# Tuning an antibody Fv against a Streptomyces transcriptional regulator

The starting design was an antibody Fv modelled against a BlaI/MecI/CopY family transcriptional regulator from Streptomyces. Structures and outcomes alike came from a prediction model, with nothing measured in a lab.

Target sequence: MRRLGELEAEIMYRLWAWGRSATARDVMTDLNKKRPIAYSTVKTVADILYQKGMLTRQKEGRAWVYTPTCTRQEYTASLMRDALGENPDPAGALASFVQQISGAEADALRSALRAVKRRGEA

Starting design: VH: QVQLVESGPALVKPTQTLTLTCSFSGFLLPLSQMNVSWIRQPPGKALEWLALIFFNDAKEYSSSLKTRLTISKDTSKSQVVLTMTNMDPVDTATYYCARVRFSVAYPSFYFDLWGRGTLVTVSS VL: QPVLTQPPSASGTPGQRVTISCSGSSSNIGNNGVSWYQQVPGTAPKLLIYGNKKRSSGVPDRFSGSKSATSASLAISGLQSEDEADYYCAALQIGDNISIVFGGGTKLTVL

Predicted starting complex, target first:
Amino acid sequence: MRRLGELEAEIMYRLWAWGRSATARDVMTDLNKKRPIAYSTVKTVADILYQKGMLTRQKEGRAWVYTPTCTRQEYTASLMRDALGENPDPAGALASFVQQISGAEADALRSALRAVKRRGEA
Amino acid sequence: QVQLVESGPALVKPTQTLTLTCSFSGFLLPLSQMNVSWIRQPPGKALEWLALIFFNDAKEYSSSLKTRLTISKDTSKSQVVLTMTNMDPVDTATYYCARVRFSVAYPSFYFDLWGRGTLVTVSS
Amino acid sequence: QPVLTQPPSASGTPGQRVTISCSGSSSNIGNNGVSWYQQVPGTAPKLLIYGNKKRSSGVPDRFSGSKSATSASLAISGLQSEDEADYYCAALQIGDNISIVFGGGTKLTVL
Repeated sequence: MRRLGELEAEIMYRLWAWGRSATARDVMTDLNKKRPIAYSTVKTVADILYQKGMLTRQKEGRAWVYTPTCTRQEYTASLMRDALGENPDPAGALASFVQQISGAEADALRSALRAVKRRGEA
Repeated sequence: QVQLVESGPALVKPTQTLTLTCSFSGFLLPLSQMNVSWIRQPPGKALEWLALIFFNDAKEYSSSLKTRLTISKDTSKSQVVLTMTNMDPVDTATYYCARVRFSVAYPSFYFDLWGRGTLVTVSS
Repeated sequence: QPVLTQPPSASGTPGQRVTISCSGSSSNIGNNGVSWYQQVPGTAPKLLIYGNKKRSSGVPDRFSGSKSATSASLAISGLQSEDEADYYCAALQIGDNISIVFGGGTKLTVL
């Protein structure tokens, strides 16, 4: 599965929330507030995310500084796009999805579709 | 309509610095949420990747051209700029900007939208 | 030599199936997805396939992609005269830095 593993997700979530680049030690320090985790474990998983293209990195002094390559929104949209593309009946999938979403989500979707329709009114 | 449009000089003399601008219009999301790349193609030859700027201003460059390239983003003008120093006749090419997407399933970057390209000739 | 190797040319007659290969390594195709682009002469490239096999919006289902180990393949079934173009594969190349690499391109002729 191409989805993020648990520690991969915890790393990405923090980098997205922080809105800045960070070292594996920065991430390890924050994770250690909740549970013990070794620096080497966090570093290894950050490097896996780099190999997956989810992070870019640059050397600053002796440490790698990691930066996300996509927004959390783009990541979520990619998951949605991939799931929809695997379904032979995407219209049916969308109909089912719309029946499951909240009123706030429906309002957001309506706004987004309105903006796209304005551009596509040709 | 969503568009990427390259602009810059059609002719550059050897040793001069090339500045190309990619202008974005009609996009639902702002440039600050997009990844953008420059690619070139010499006449009759293959595509060659030059540089990539990420939504958060992180940058990657072709290793062979890294010392000559600078990519930057002006989100207020919805523009991405490529600068290439010390131009040479071998740099004659059509230069493209393109939007870069990420696919999670098989992690990859891909270019889902391209500008029309701009021909830059380097000649005395 | 390009990092990704494509045959320089391919040909077929209308209605036939043609495949175009793209050979790479473990540092690109082996661990990362392949995308394919069509370039009609005088025009910008157009995305056909991303993520090895997923078709871009508006691309006919007679275009398909596949990957096995460090090689990828683009197949065009029901070949049409409008398919005459140059075709490029691309992939992420991971080393000390992230880079993107293109194949050398394949000129497809429809006979």

Binder residues carry H: for the heavy chain or L: for the light chain, and residues without a prefix belong to the target. Numbering runs sequentially along each chain and follows no antibody scheme.

The heavy chain gathered around the target's Thr69 loop. H:Asn35 hydrogen-bonded to the backbone of Thr69, while H:Phe54, H:Phe55 and H:Phe109 lay against that residue. CDR-H3 reached along the helix from Glu74 to Asp82, and CDR-L3 settled over Tyr50 and Gln51. Each round mutated the best design so far, called the parent, and was judged against it.

## The Thr69 loop and its surroundings

Round 1 combined H:F54H with L:D96M. In CDR-H2, H:Phe54 had rested on Thr56 and Thr69, while L:Asp96 in CDR-L3 had made a backbone hydrogen bond to Tyr50. Predicted affinity was far lower. The methionine kept that bond and reached Trp64, but the histidine touched only Thr69. A smaller, more polar ring may have spanned the two threonines poorly, although the mutations' effects could not be separated.

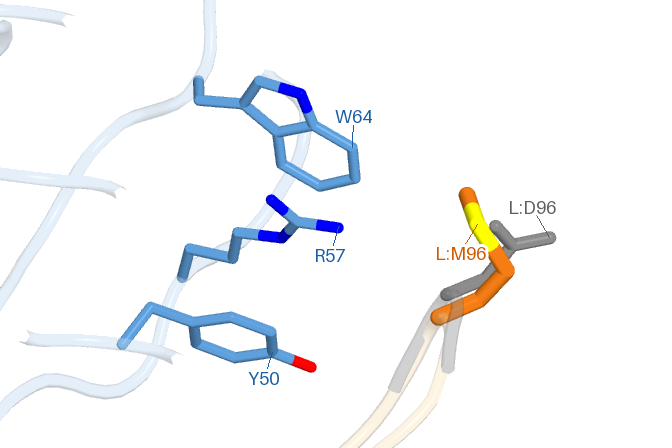
L:D96M near Tyr50, Arg57 and Trp64, with the old side chain in gray, the new one in orange and target residues in blue. Here and below, any dashes link polar atoms that lie close in one sampled model; only those that persist from model to model count as bonds in the text.

Round 2 tried H:N35L in CDR-H1, replacing the asparagine that bonded to the Thr69 backbone. Computed binding went down sharply, and the variant could not be placed on the target with confidence. Leucine is close to asparagine in size, but its side chain cannot form hydrogen bonds, which suggests that the polar contact mattered.

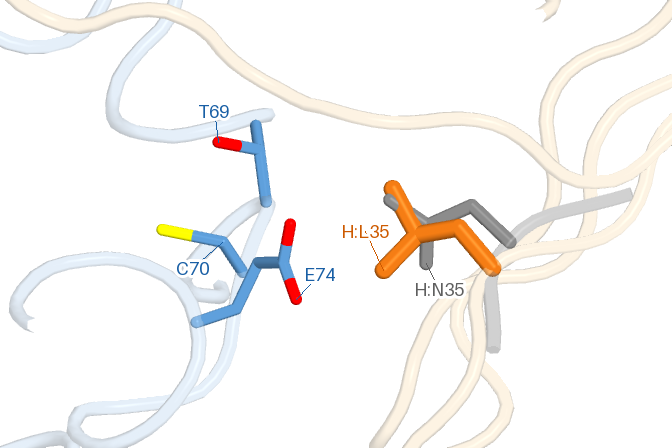
H:N35L beside Thr69, Cys70 and Glu74.

Round 3 made H:Y106Q at a CDR-H3 tyrosine that had no consistent contact with the target. Predicted affinity was about the same, and the parent was kept. Glutamine found no lasting partner either, so this side chain probably contributed little to the interface.

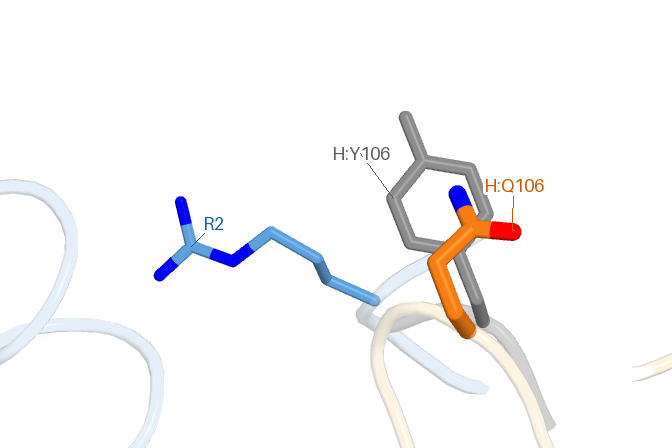
H:Y106Q shown with the target's Arg2.

Round 4 introduced H:F54Y, adding a hydroxyl to the ring that lay across Thr56 and Thr69. The modelled interface improved, and this variant became the parent. Tyrosine touched the same threonines, so the contacts did not explain the gain. Possibly a full-sized ring with a polar tip suited a surface that presents both methyl and hydroxyl groups.

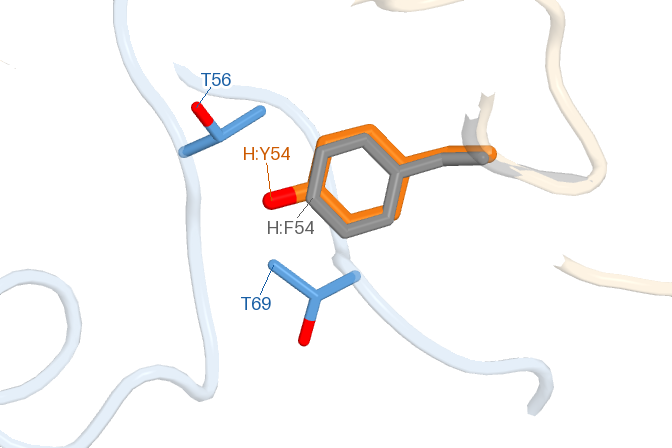
H:F54Y against Thr56 and Thr69.

## The stretch from Tyr50 to Gln58

In round 5, L:I94V shortened a side chain that leaned on Tyr50 and Gln51. Computed binding hardly moved, and the mutation was not retained. Valine kept both contacts, and L:Asn32 gained a hydrogen bond to the Gln51 backbone. The extra carbon of isoleucine appeared dispensable.

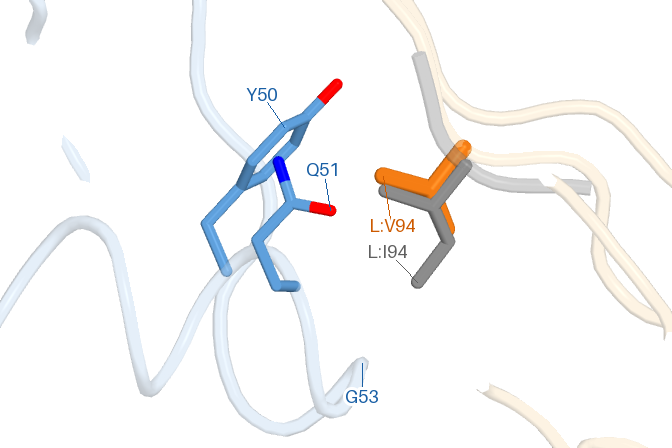
L:I94V near Tyr50, Gln51 and Gly53.

Round 6 paired L:N32Q with L:D96G. L:Asn32 in CDR-L1 had only grazed Gln51, and L:Asp96 had its backbone bond to Tyr50. The variant was expected to be a much weaker binder. Yet glycine kept that bond and glutamine formed one to the Gln51 backbone, leaving the loss unexplained by contacts. Glycine may have loosened CDR-L3, but neither mutation was tested alone.

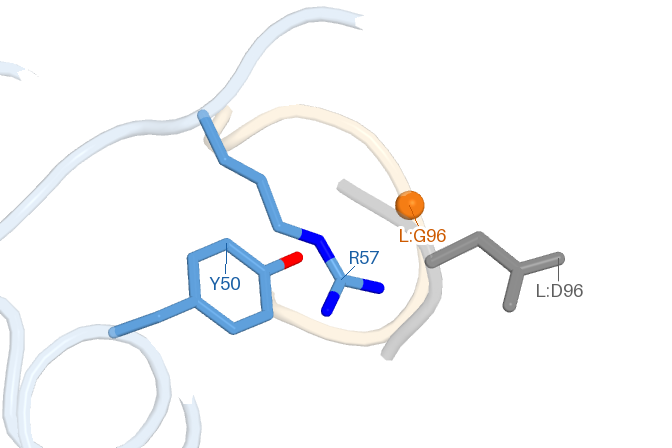
L:D96G beside Tyr50 and Arg57.

Round 7 placed H:F102D in CDR-H3, where the phenylalanine had nestled against Gly53, Met54 and Cys70. The modelled interface deteriorated severely, and no reliable binding arrangement emerged. A plausible cause was the cost of burying a negative charge against this largely uncharged patch, with the acidic Glu74 nearby.

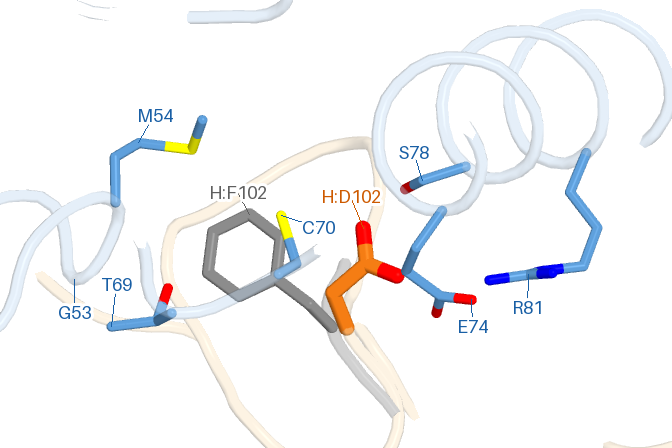
H:F102D laid onto the parent's pose, among Gly53, Met54, Cys70 and Glu74.

Round 8 brought together H:E60H and L:G95K. H:Glu60 had hydrogen-bonded to Thr56, and L:Gly95 had made a backbone bond to Tyr50. Predicted affinity was much lower, with the Fv's position left uncertain. Histidine might have broken the Thr56 bond, or lysine might have crowded a turn that needed glycine.

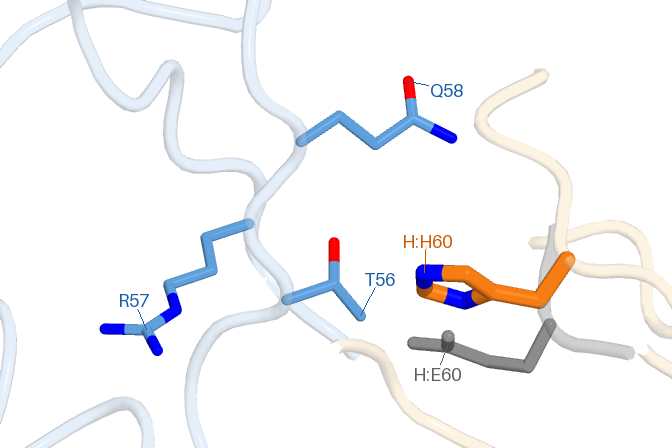
H:E60H near Thr56, Arg57 and Gln58.

Round 9 combined H:P107S with L:N97Y. H:Pro107 had sat against Lys52, and L:Asn97 had made a backbone bond to Tyr50. Computed binding went up, and both mutations joined H:F54Y in the new parent. Serine stayed against Lys52 and added a hydrogen bond to its backbone, something proline cannot donate. Tyrosine kept the Tyr50 bond and spread over Gln58 and Trp64, while neighbouring L:Asp96 gained a backbone bond to Arg57. Both the new bonds and the aromatic packing may have helped, so neither mutation could take sole credit.

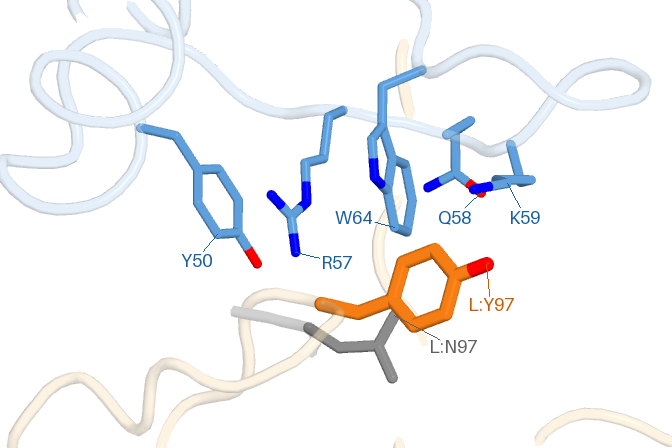
L:N97Y among Tyr50, Arg57, Gln58 and Trp64.

## CDR-H1, CDR-H2 and the loop from Thr69 to Thr71

Round 10 tested H:Y54S with L:D96F. H:Tyr54 had covered Thr56 and Thr69, and L:Asp96 by then had backbone bonds to Tyr50 and Arg57, plus a salt bridge to Arg57. This pair was expected to give a far weaker binder, and its placement was unreliable. Serine was probably too small to span the threonines, though a bulky ring at L:96 could also have interfered.

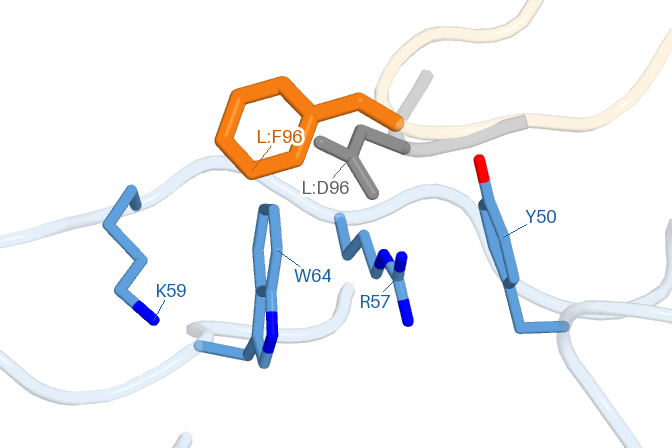
L:D96F laid onto the parent's pose, near Tyr50, Arg57, Lys59 and Trp64.

Round 11 joined H:N35Q to H:S103I. H:Asn35 had held the Thr69 backbone, whereas H:Ser103 had merely brushed Ser78 and Asp82. Computed binding fell steeply. Isoleucine remained just as marginal a contact, while glutamine bonded to Glu74 in place of Thr69. Together with round 2, this suggested that H:35 needed both the amide and the short reach of asparagine, although the isoleucine may have shared the blame.

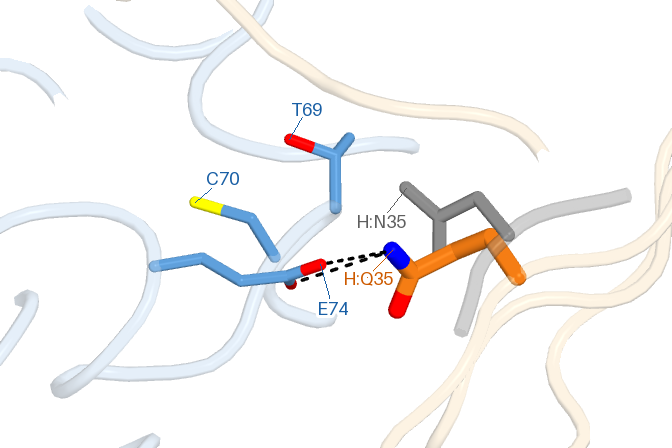
H:N35Q beside Thr69, Cys70 and Glu74.

Round 12 made H:G26Q and H:F55Y. H:Gly26, bonded to Arg119 at the start, had no stable contact in this parent, and H:Phe55 lay along Pro68, Thr69, Cys70 and Thr71. Predicted affinity was essentially unchanged, so the parent stood. Tyrosine gave up Pro68 and bonded to the Cys70 backbone, and glutamine skimmed Arg119. Elsewhere, H:Leu28 met Arg119, H:Ala58 met Thr67, and H:Phe102 gained a backbone bond to Ser78. These additions apparently did no more than offset what was lost.

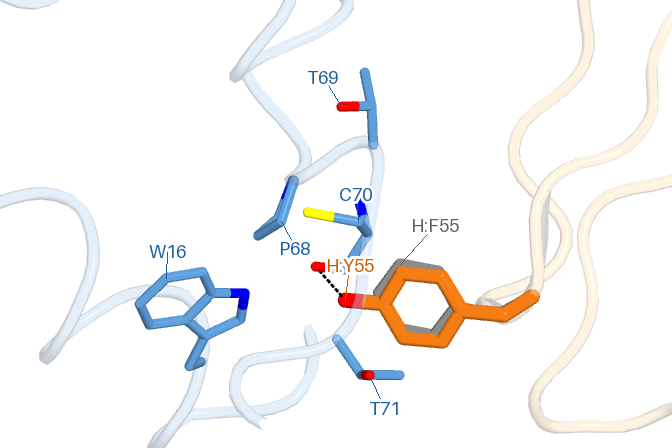
H:F55Y alongside Pro68, Thr69, Cys70 and Thr71.

## The Asp82 helix and the Thr56 strand

Round 13 introduced H:A105R, lengthening a CDR-H3 residue that rested on Asp82. The modelled interface was about as good as before, and alanine was kept. Arginine touched Arg2 and Asp82 and formed a salt bridge with Glu86. The cost of shedding water and ordering a long side chain near another arginine may have cancelled that attraction.

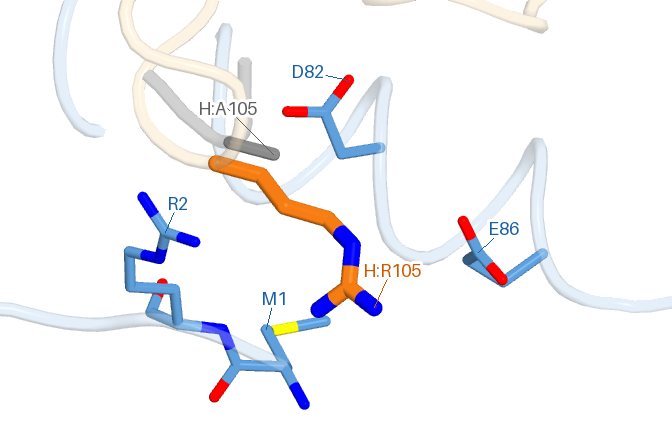
H:A105R among Met1, Arg2, Asp82 and Glu86.

Round 14 replaced two tyrosines through H:Y54G and H:Y110N. The first had lain on Thr56 and Thr69, and the second had hydrogen-bonded to Arg81. The modelled interface deteriorated greatly, leaving no trustworthy pose. Losing the H:54 ring fitted the pattern of rounds 1 and 10, but the shorter asparagine may also have fallen short of Arg81.

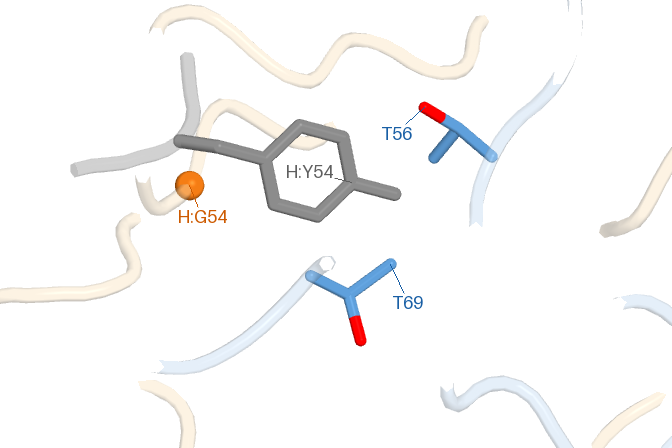
H:Y54G beside Thr56 and Thr69.

Round 15 tried L:D96S alone, at the aspartate with backbone bonds to Tyr50 and Arg57 and a salt bridge to Arg57. Computed binding stayed roughly level, and the parent was unchanged. Serine lost the salt bridge but preserved both backbone bonds, implying that the charge was dispensable here. The losses with methionine, glycine and phenylalanine might therefore have reflected their bulk or flexibility, or the accompanying mutations.

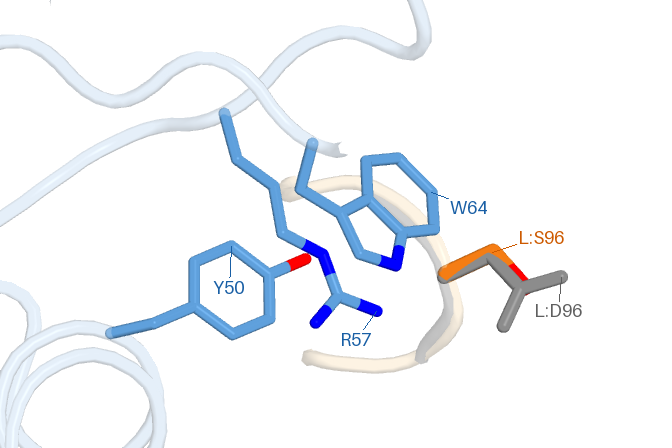
L:D96S near Tyr50, Arg57 and Trp64.

Round 16 paired H:G26S with H:F102S. The glycine had lacked a steady partner, while the phenylalanine had pressed against Gly53, Met54 and Cys70. Predicted affinity was about the same, and neither mutation was carried forward. H:Ser102 exchanged that packing for a backbone bond to Arg81, and H:Ser26 lightly touched Arg119. H:Ala105 also reached Met1, while H:Val104 lost its packing against Ser78. The loop seemed able to adjust without the ring, which pointed to aspartate's charge as the likelier problem in round 7.

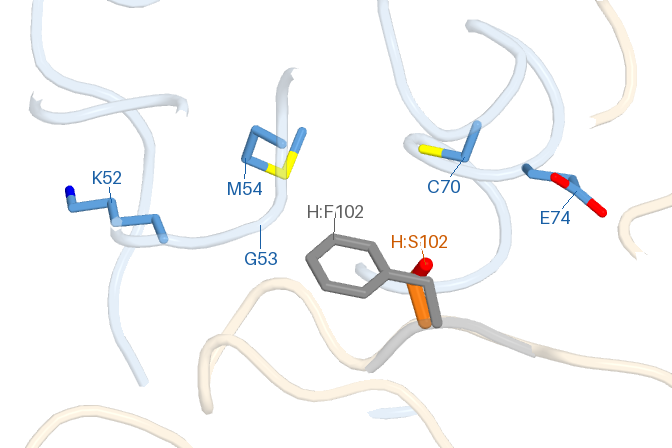
H:F102S near Gly53, Met54, Cys70 and Glu74.

## The interface as a whole

The best design came from round 9 and carried H:F54Y, H:P107S and L:N97Y. It was expected to be a stronger binder than the starting Fv, and its interface was predicted with confidence.

Final design: VH: QVQLVESGPALVKPTQTLTLTCSFSGFLLPLSQMNVSWIRQPPGKALEWLALIYFNDAKEYSSSLKTRLTISKDTSKSQVVLTMTNMDPVDTATYYCARVRFSVAYSSFYFDLWGRGTLVTVSS VL: QPVLTQPPSASGTPGQRVTISCSGSSSNIGNNGVSWYQQVPGTAPKLLIYGNKKRSSGVPDRFSGSKSATSASLAISGLQSEDEADYYCAALQIGDYISIVFGGGTKLTVL

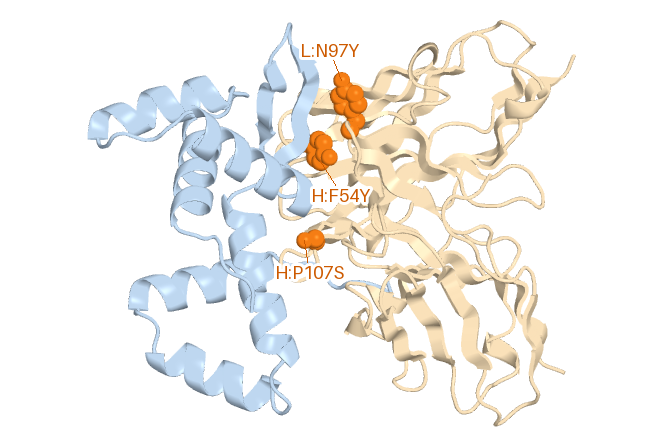
The whole final complex, with the target in pale blue, the binder in pale orange and the side chains that differ from the start as orange spheres.

For this target, the predictions favored a close fit around Thr56 and Thr69, with asparagine at H:35 to reach the backbone and a large aromatic ring, preferably tyrosine, at H:54. They also favored serine at H:107 bonding to Lys52 together with tyrosine at L:97 covering Gln58 and Trp64, while backbone bonds held CDR-L3 against Tyr50. There was room for valine at L:94, serine at L:96, arginine at H:105 and glutamine at H:106, and, within pairs, for tyrosine at H:55 and serine at H:102, though none brought a gain.

The predictions argued most directly against leucine at H:35 and aspartate at H:102. Paired mutations gave less certain warnings against shrinking H:54, lengthening H:35, replacing H:Glu60 and L:Gly95 together, or putting glycine or a bulky hydrophobic residue at L:96.